# Side-chain swaps in a minibinder against SlyA

The target was the transcriptional regulator SlyA from Planctomycetaceae: MSVDIQHDFEESIGYWVTISALAFRKALNEDLAPHGITFRQSQVLGWLVLEGELSQSELAARMEVEAPTLAGLISRMEAAGLVARHSCPNDGRRKIIRIEEAAKPVWEKIAECARRLRAAATTGLSEEQVRQLLDWLRVVHENLSQRSLAVSDSV

The starting design was a 90-residue minibinder: DDERESRELNRLYDEFDRRFESLMSRLRDAARNRDDDGNRERIRRLLEALLRLLDDTRRRFRDVDEDDSFFDFVVGYFDDFFRSLLRALQ

This is the structural model for those sequences.
């Protein structure tokens, strides 16, 4: 019994994925904290850098957060001069969020922290091993996503 | 402010990490010495201590940032896992 507990625990893909995700978020929070940047702010800026402009609903969907949660965050970021909201020319009720010039140095710091974290996390792995790890994680994610769809579609 | 929140989260992360790893090290140690009634009770107490840590951690993180579902996910995962082990131990 006791040996089985240890064996099942330490060989669990779910365990290692979960504790590693916590470690990644913890490390990024630690690296961003001296710069006054929160994880949620880094998500907003990251999506806006990647996609340019997004509506508040589109951004909430990407971040997987509820609309009221994002609205509060965006309001605070706008007050800090990091993002701006504009009315869409085709729909005055639809607000478009975009990154402000003042946020570009903030994003550069986030990107620097993320690069250092990735390098630290993969210390001891070759470039080929990192690519292989990414491929394996993509396979795991796809298998679990297909399983979820199959369960949702059954009865 | 956001900076104070971030520092508080980092402090909570560090405290959780230290306590979690300490308990896990002891659990691994106990798991190596199976088939002993005293050791079975030690494993049970360590699992219960881990569950108390998770409950405390969830409350403290929620006090800092109640809208952050990531920590609820992490805590919920381990809570389910350790409760499953407790059931198997009984």
């Amino acid at each position: 019994m006791s040996v089985d507990i240890q064996h099942d625990f330490e060989e669990s893909i779910g365990y290692w994925v979960t504790i590693s995700a916590l470690a990644f978020r913890k490390a990024l929070n630690e690296d961003l904290a001296p710069h006054g940047i929160t994880f949620r702010q880094s998500q907003v800026l990251g999506w806006l850098v990647l996609e340019g402009e997004l509506s508040q609903s589109e951004l909430a969907a990407r971040m997987e957060v509820e609309a009221p949660t994002l609205a509060g965050l965006i309001s605070r970021m706008e007050a800090a001069g990091l993002v701006a909201r504009h009315s869409c020319p085709n729909d005055g009720r639809r607000k478009i969020i975009r990154i402000e010039e003042a946020a570009k140095p903030v994003w550069e710091k986030i990107a620097e922290c993320a690069r250092r974290l990735r390098a630290a996390a993969t210390t001891g792995l070759s470039e080929e091993q990192v690519r292989q790890l990414l491929d394996w994680l993509r396979v795991v994610h796809e298998n679990l996503s297909q399983r979820s769809l199959a369960v949702s579609d059954s009865v | 402010d956001d900076e104070r929140e971030s520092r508080e989260l980092n402090r909570l992360y560090d405290e959780f990490d230290r306590r979690f790893e300490s308990l896990m090290s002891r659990l691994r140690d106990a798991a190596r010495n199976r088939d002993d009634d005293g050791n079975r009770e030690r494993i049970r107490r360590l699992l219960e201590a881990l569950l108390r840590l998770l409950d405390d951690t969830r409350r403290r993180f929620r006090d800092v940032d109640e809208d952050d579902s990531f920590f609820d996910f992490v805590v919920g995962y381990f809570d389910d896992f350790f409760r499953s082990l407790l059931r198997a131990l009984q």

The site combined a largely nonpolar stretch of SlyA, including Ile5, Phe9, Tyr15, Thr18, Ile19 and Leu22, with charged neighbors such as Arg25, Lys26 and Arg40. The binder met it with helix 1, helix 3 and the loop preceding helix 3. All structures and binding effects described here were computed, and none has been tested experimentally.

## Helix 1 and the loops

The first step, F16V with R28I, came out behind the starting design in the prediction. In binder helix 1, Phe16 had rested against the target's Leu22, whereas the shorter valine found no lasting partner. Ile28 gained packing on the target's Gln6 and Phe9, but binder Phe71 also left Leu22. Thinner cover over that leucine may have outweighed the gain.

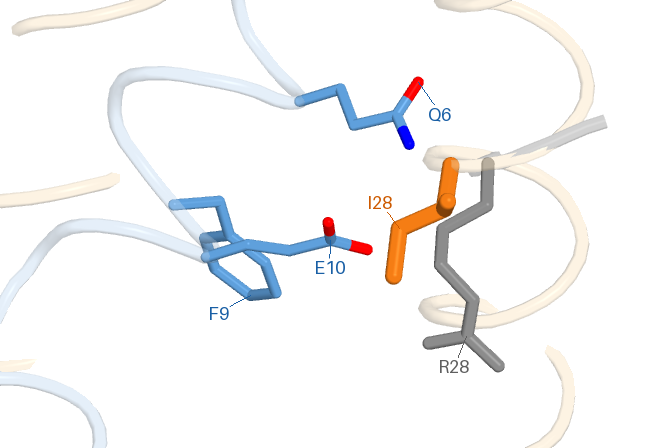
R28I near the target's Gln6, Phe9 and Glu10, with the old side chain gray, the new one orange and target residues blue. In every panel, a dashed line is a polar contact in that particular model; the text follows the consensus of the predictions, so the two can differ.

Next, D67S and A88V left predicted affinity about the same. In the binder's loop, Ser67 kept the aspartate's contact with the target's Thr69, added a hydrogen bond to it and reached Glu66. Val88 in helix 3 only grazed the target's N-terminus, much like the alanine. Neither swap was kept.

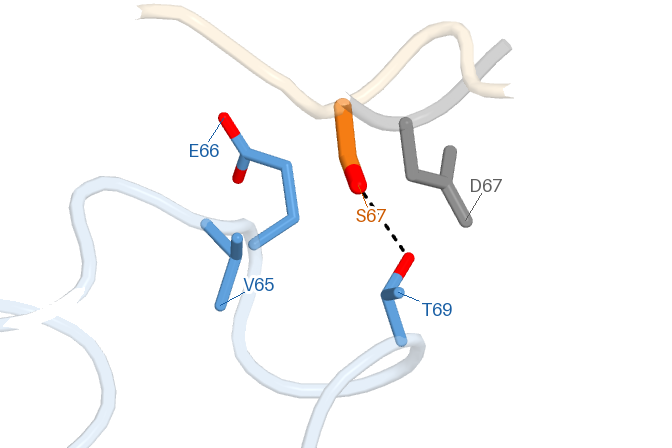
D67S beside the target's Val65, Glu66 and Thr69.

D35G with N39F also scored level with the starting design and was set aside. Glycine gave up a faint loop contact with the target's Ser2, while Phe39 in helix 2 merely brushed the target's Val3. Both positions seemed too peripheral to contribute much.

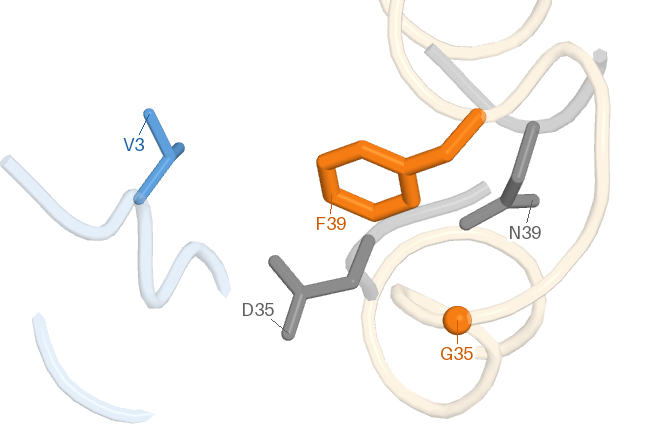
N39F and D35G near the target's Val3, with the old binder laid onto the new pose.

## The face of helix 3

With S6Q and Y77W, predicted affinity increased. Ser6 in binder helix 1 had only skimmed the target, but the longer glutamine lay against its Thr38 and hydrogen-bonded to the backbone of its Phe39. In helix 3, Trp77 retained the tyrosine's packing on the target's Gly14, Tyr15 and Thr18, while losing hydrogen bonds to Ser12 and the Tyr15 backbone. The broader ring may have suited the flat surface that a glycine offers, although either swap could have supplied the gain. Both were carried forward in the best design so far.

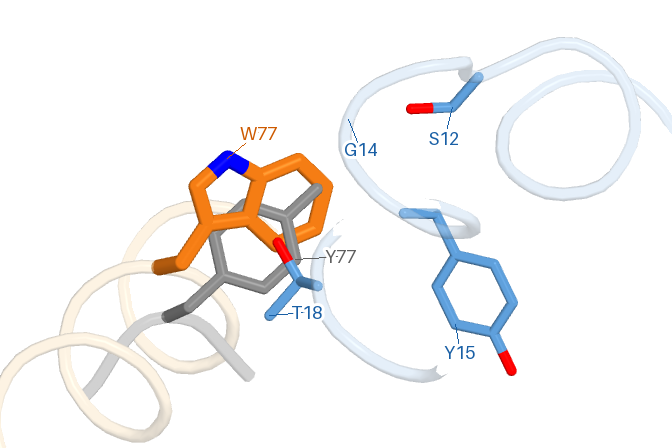
Y77W against the target's Ser12, Gly14, Tyr15 and Thr18.

R28H and F70W together scored below that design. His28 touched the target's Phe9, as the arginine by then did, and Trp70 in helix 3 met the same target residues as the phenylalanine: Ala21, Leu22 and Arg25. Binder Val74 lost its hold on the target's Thr18, but new contacts formed elsewhere, so the cause was unclear.

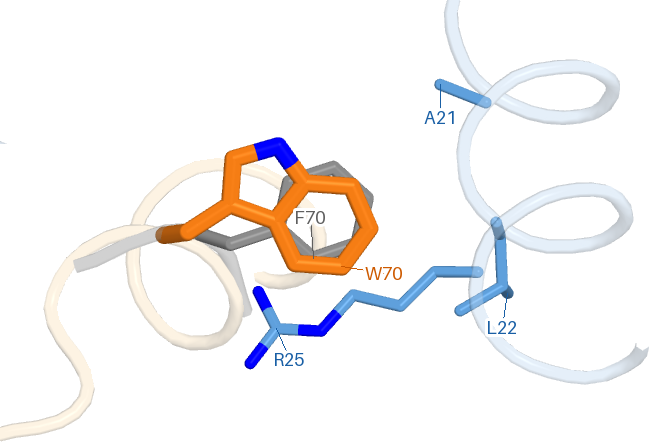
F70W beside the target's Ala21, Leu22 and Arg25.

The pair E3W and V74N fell far behind in the prediction. Trp3 extended the glutamate's contact with the target's Gly36 to Ile37 and Thr38. Asn74, in helix 3, traded valine's packing against the target's Thr18 for a hydrogen bond involving the backbone. Burying a polar amide costs it its bonds to water, which may explain the drop, though several contacts elsewhere also disappeared.

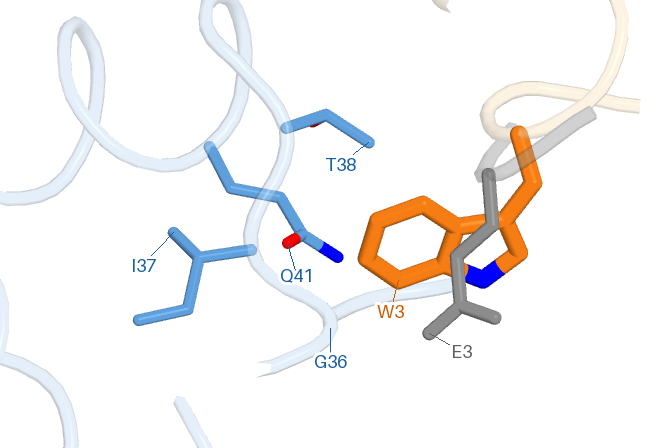
E3W near the target's Gly36, Ile37, Thr38 and Gln41.

## Around the target's Phe9 and its charged neighbors

Predicted affinity decreased with R28A and D67N. The binder's Asn67 reproduced the aspartate's current contacts, lying against the target's Glu66 and hydrogen-bonding to Thr69. Ala28, however, could hardly reach the target's Phe9, which the long arginine had covered. That loss was the more visible cause, but removing the loop's charge could also have mattered.

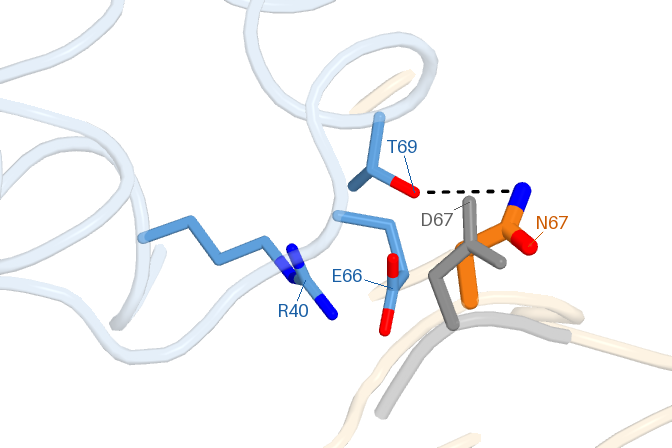
D67N among the target's Arg40, Glu66 and Thr69.

L27F with F78L made no appreciable difference to the prediction and was not retained. In binder helix 1, Phe27 settled onto the target's Ile5 and Phe9, where leucine had only grazed Ile5. In helix 3, Leu78 kept the target's Tyr15 and Thr18 but no longer reached Ile19. The gain and loss may have canceled.

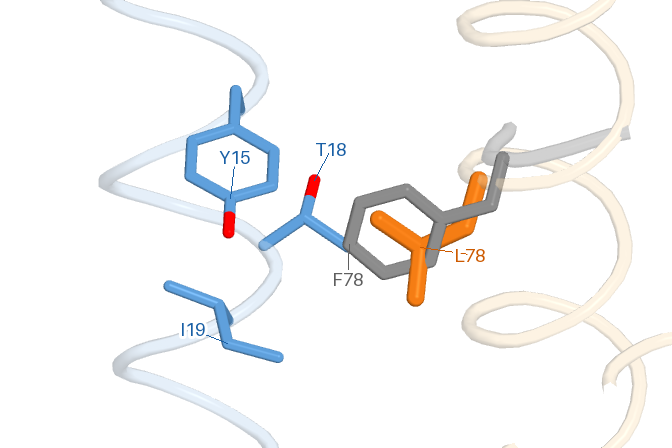
F78L against the target's Tyr15, Thr18 and Ile19.

D2L and F70Y scored far below the best design so far. Leucine could not maintain the salt bridge between binder Asp2 and the target's Arg76. Tyr70 left the target's Ala21 and Leu22 and lay against Arg25 and Arg40, perhaps because its hydroxyl preferred polar surroundings. Binder Gln6 also lost its hydrogen bond, and Asp65 its salt bridge to the target's Arg40, so the damage was spread widely.

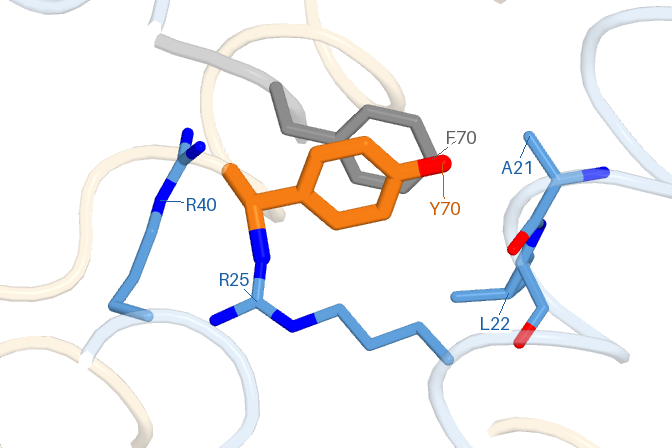
F70Y with the target's Ala21, Leu22, Arg25 and Arg40.

The step combining M24V and T57S came out ahead in the prediction. Val24 in binder helix 1 kept the methionine's contact with the target's Phe9 but gave up Tyr15. Position 57 in helix 2 had no steady target partner before or after. Elsewhere, binder Asp17 gained a salt bridge to the target's Lys26, while Phe71 left Leu22. A subtle repositioning may have helped, but the contacts offered no clear explanation. Both swaps joined the best design so far.

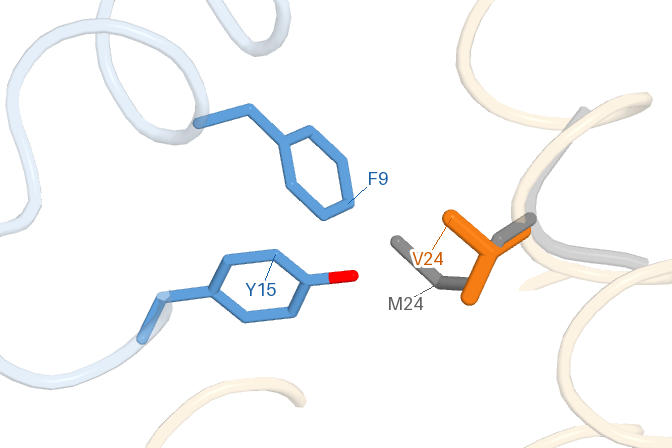
M24V beside the target's Phe9 and Tyr15.

## Where helices 1 and 3 flanked the target

D17E with F70R ranked far behind in the prediction, and the binder could no longer be placed reliably. Its Asp17 had paired with the target's Lys26, and Phe70 had covered Ala21, Leu22 and Arg25. Glutamate preserved the negative charge, so arginine was the likelier problem: it introduced a positive charge at a nonpolar patch beside the target's own arginines.

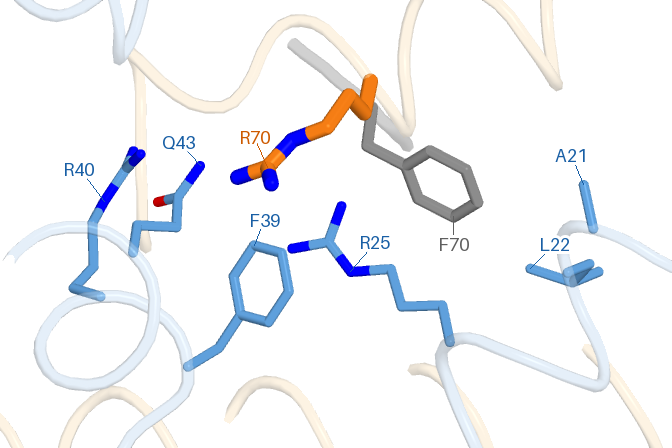
F70R near the target's Ala21, Leu22, Arg25 and Arg40.

After R28M and V74Q, predicted affinity decreased sharply. Binder Met28 kept the target's Phe9 and reached Gln6, but lost the arginine's contact with Trp16. Gln74 still touched the target's Thr18, as valine had. This outcome echoed the asparagine result, suggesting that an amide suited position 74 poorly, though neither was tested alone.

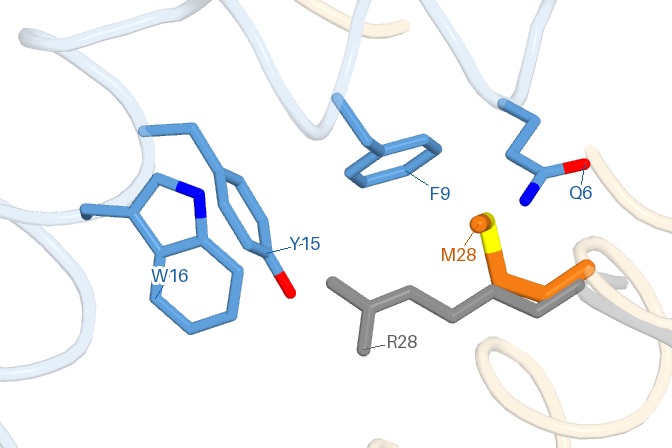
R28M among the target's Gln6, Phe9, Tyr15 and Trp16.

D67F and F82R scored far below the best design so far, leaving the modeled binding arrangement uncertain. Binder Asp67 had made hydrogen bonds with the target's Thr69 and, through backbone, Arg40, while Phe82 in helix 3 had packed against the target's Phe9. Either a bulky ring in the polar loop or a charge in the aromatic cluster could have been disruptive.

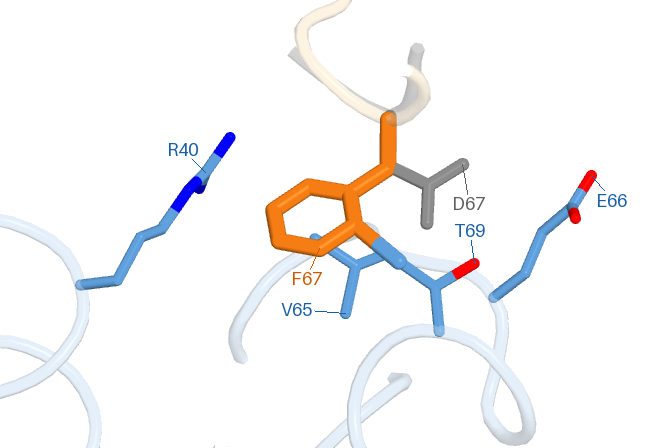
D67F near the target's Arg40, Val65, Glu66 and Thr69.

Combining R28I with W77H brought a large decrease in predicted affinity. Binder Ile28 met the target's Gln6 in place of Phe9 and Trp16. The smaller His77 ring kept the target's Gly14 and Thr18 but lost Tyr15, as did binder Phe81. Although binder Phe20 picked up Tyr15, the overall loss of aromatic packing probably hurt.

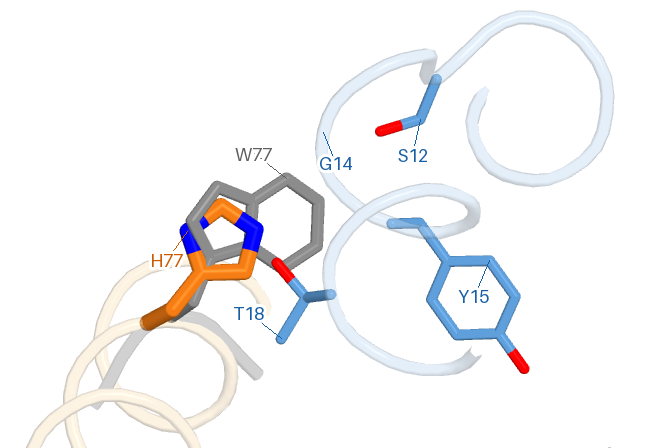
W77H against the target's Ser12, Gly14, Tyr15 and Thr18.

F16K with F70Y came out far behind in the prediction, with no trustworthy model of the complex. Both of these binder phenylalanines had leaned on the target's Leu22. Bringing a charge and a hydroxyl to that greasy side chain plausibly undermined the patch from both helices.

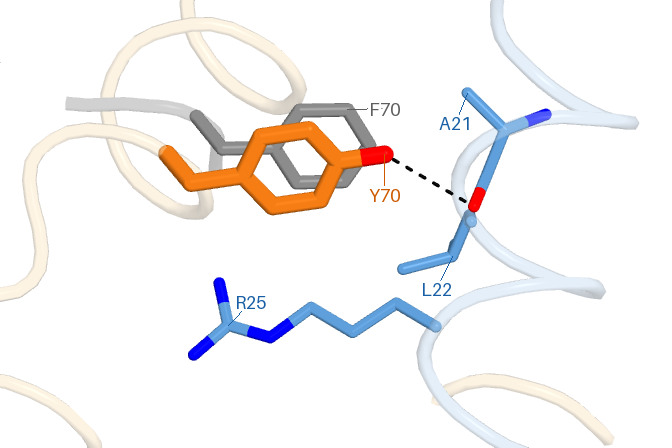
F70Y beside the target's Ala21, Leu22 and Arg25.

I43F and F82Y scored below the best design so far. Phe43 in binder helix 2 still touched the target's Ile5, and Tyr82 still met its Phe9. However, binder Val24 lost Phe9, and the salt bridge from Asp17 to the target's Lys26 vanished. The larger side chains may have nudged helix 1 out of position.

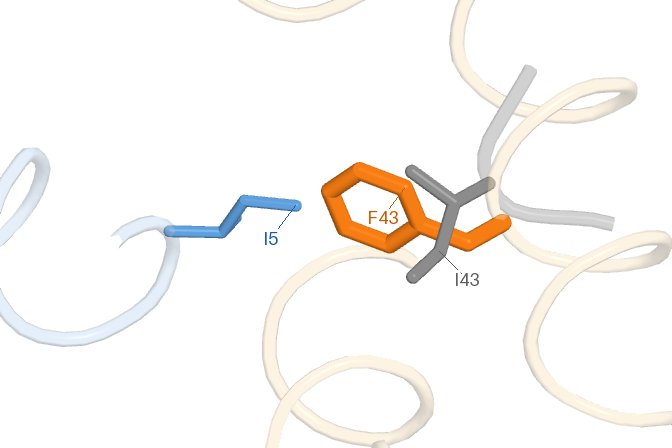
I43F next to the target's Ile5.

## The whole interface

The best design overall carried S6Q, M24V, T57S and Y77W, and it scored far above the start in the prediction, with a confidently modeled interface.

Its sequence was: DDEREQRELNRLYDEFDRRFESLVSRLRDAARNRDDDGNRERIRRLLEALLRLLDDSRRRFRDVDEDDSFFDFVVGWFDDFFRSLLRALQ

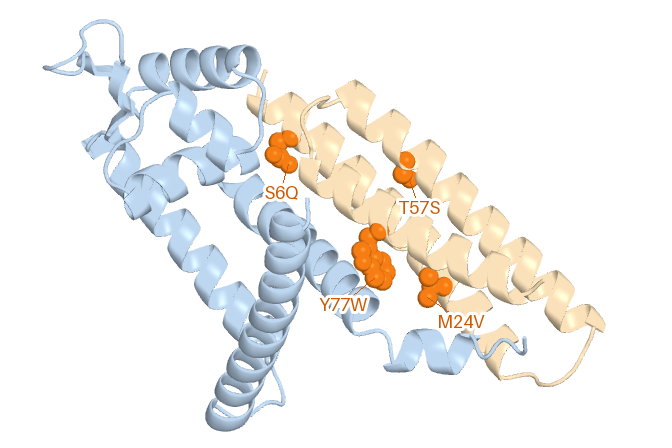
The final complex, with the target pale blue, the binder pale orange and side chains differing from the start as orange spheres.

Because swaps came in pairs, preferences at single positions remained inferences. The predictions favored a continuous nonpolar face on the binder: Phe16 and Phe70 around the target's Leu22, Val74 on its Thr18, and a large aromatic such as Trp77 across its Gly14 and Tyr15, next to a hydrophobic residue at binder position 78. The target's Phe9 was best served by binder Val24, Phe81, Phe82 and the long Arg28, which also reached the target's Trp16.

At the margins, the favored design matched the target's positive charges, with binder Asp2 facing Arg76, Asp14 and Asp17 facing Lys26, Asp65 facing Arg40, and Asp68 facing Arg25. Binder Gln6 and a small polar residue at position 67 supplied hydrogen bonds.

The predictions argued against replacing binder Phe70 or Arg28, shrinking the rings at positions 16 or 77, and putting polar or charged groups at 16, 74 or 82. Above all, they favored keeping the target's nonpolar stretch closely covered and leaving charge to the rim.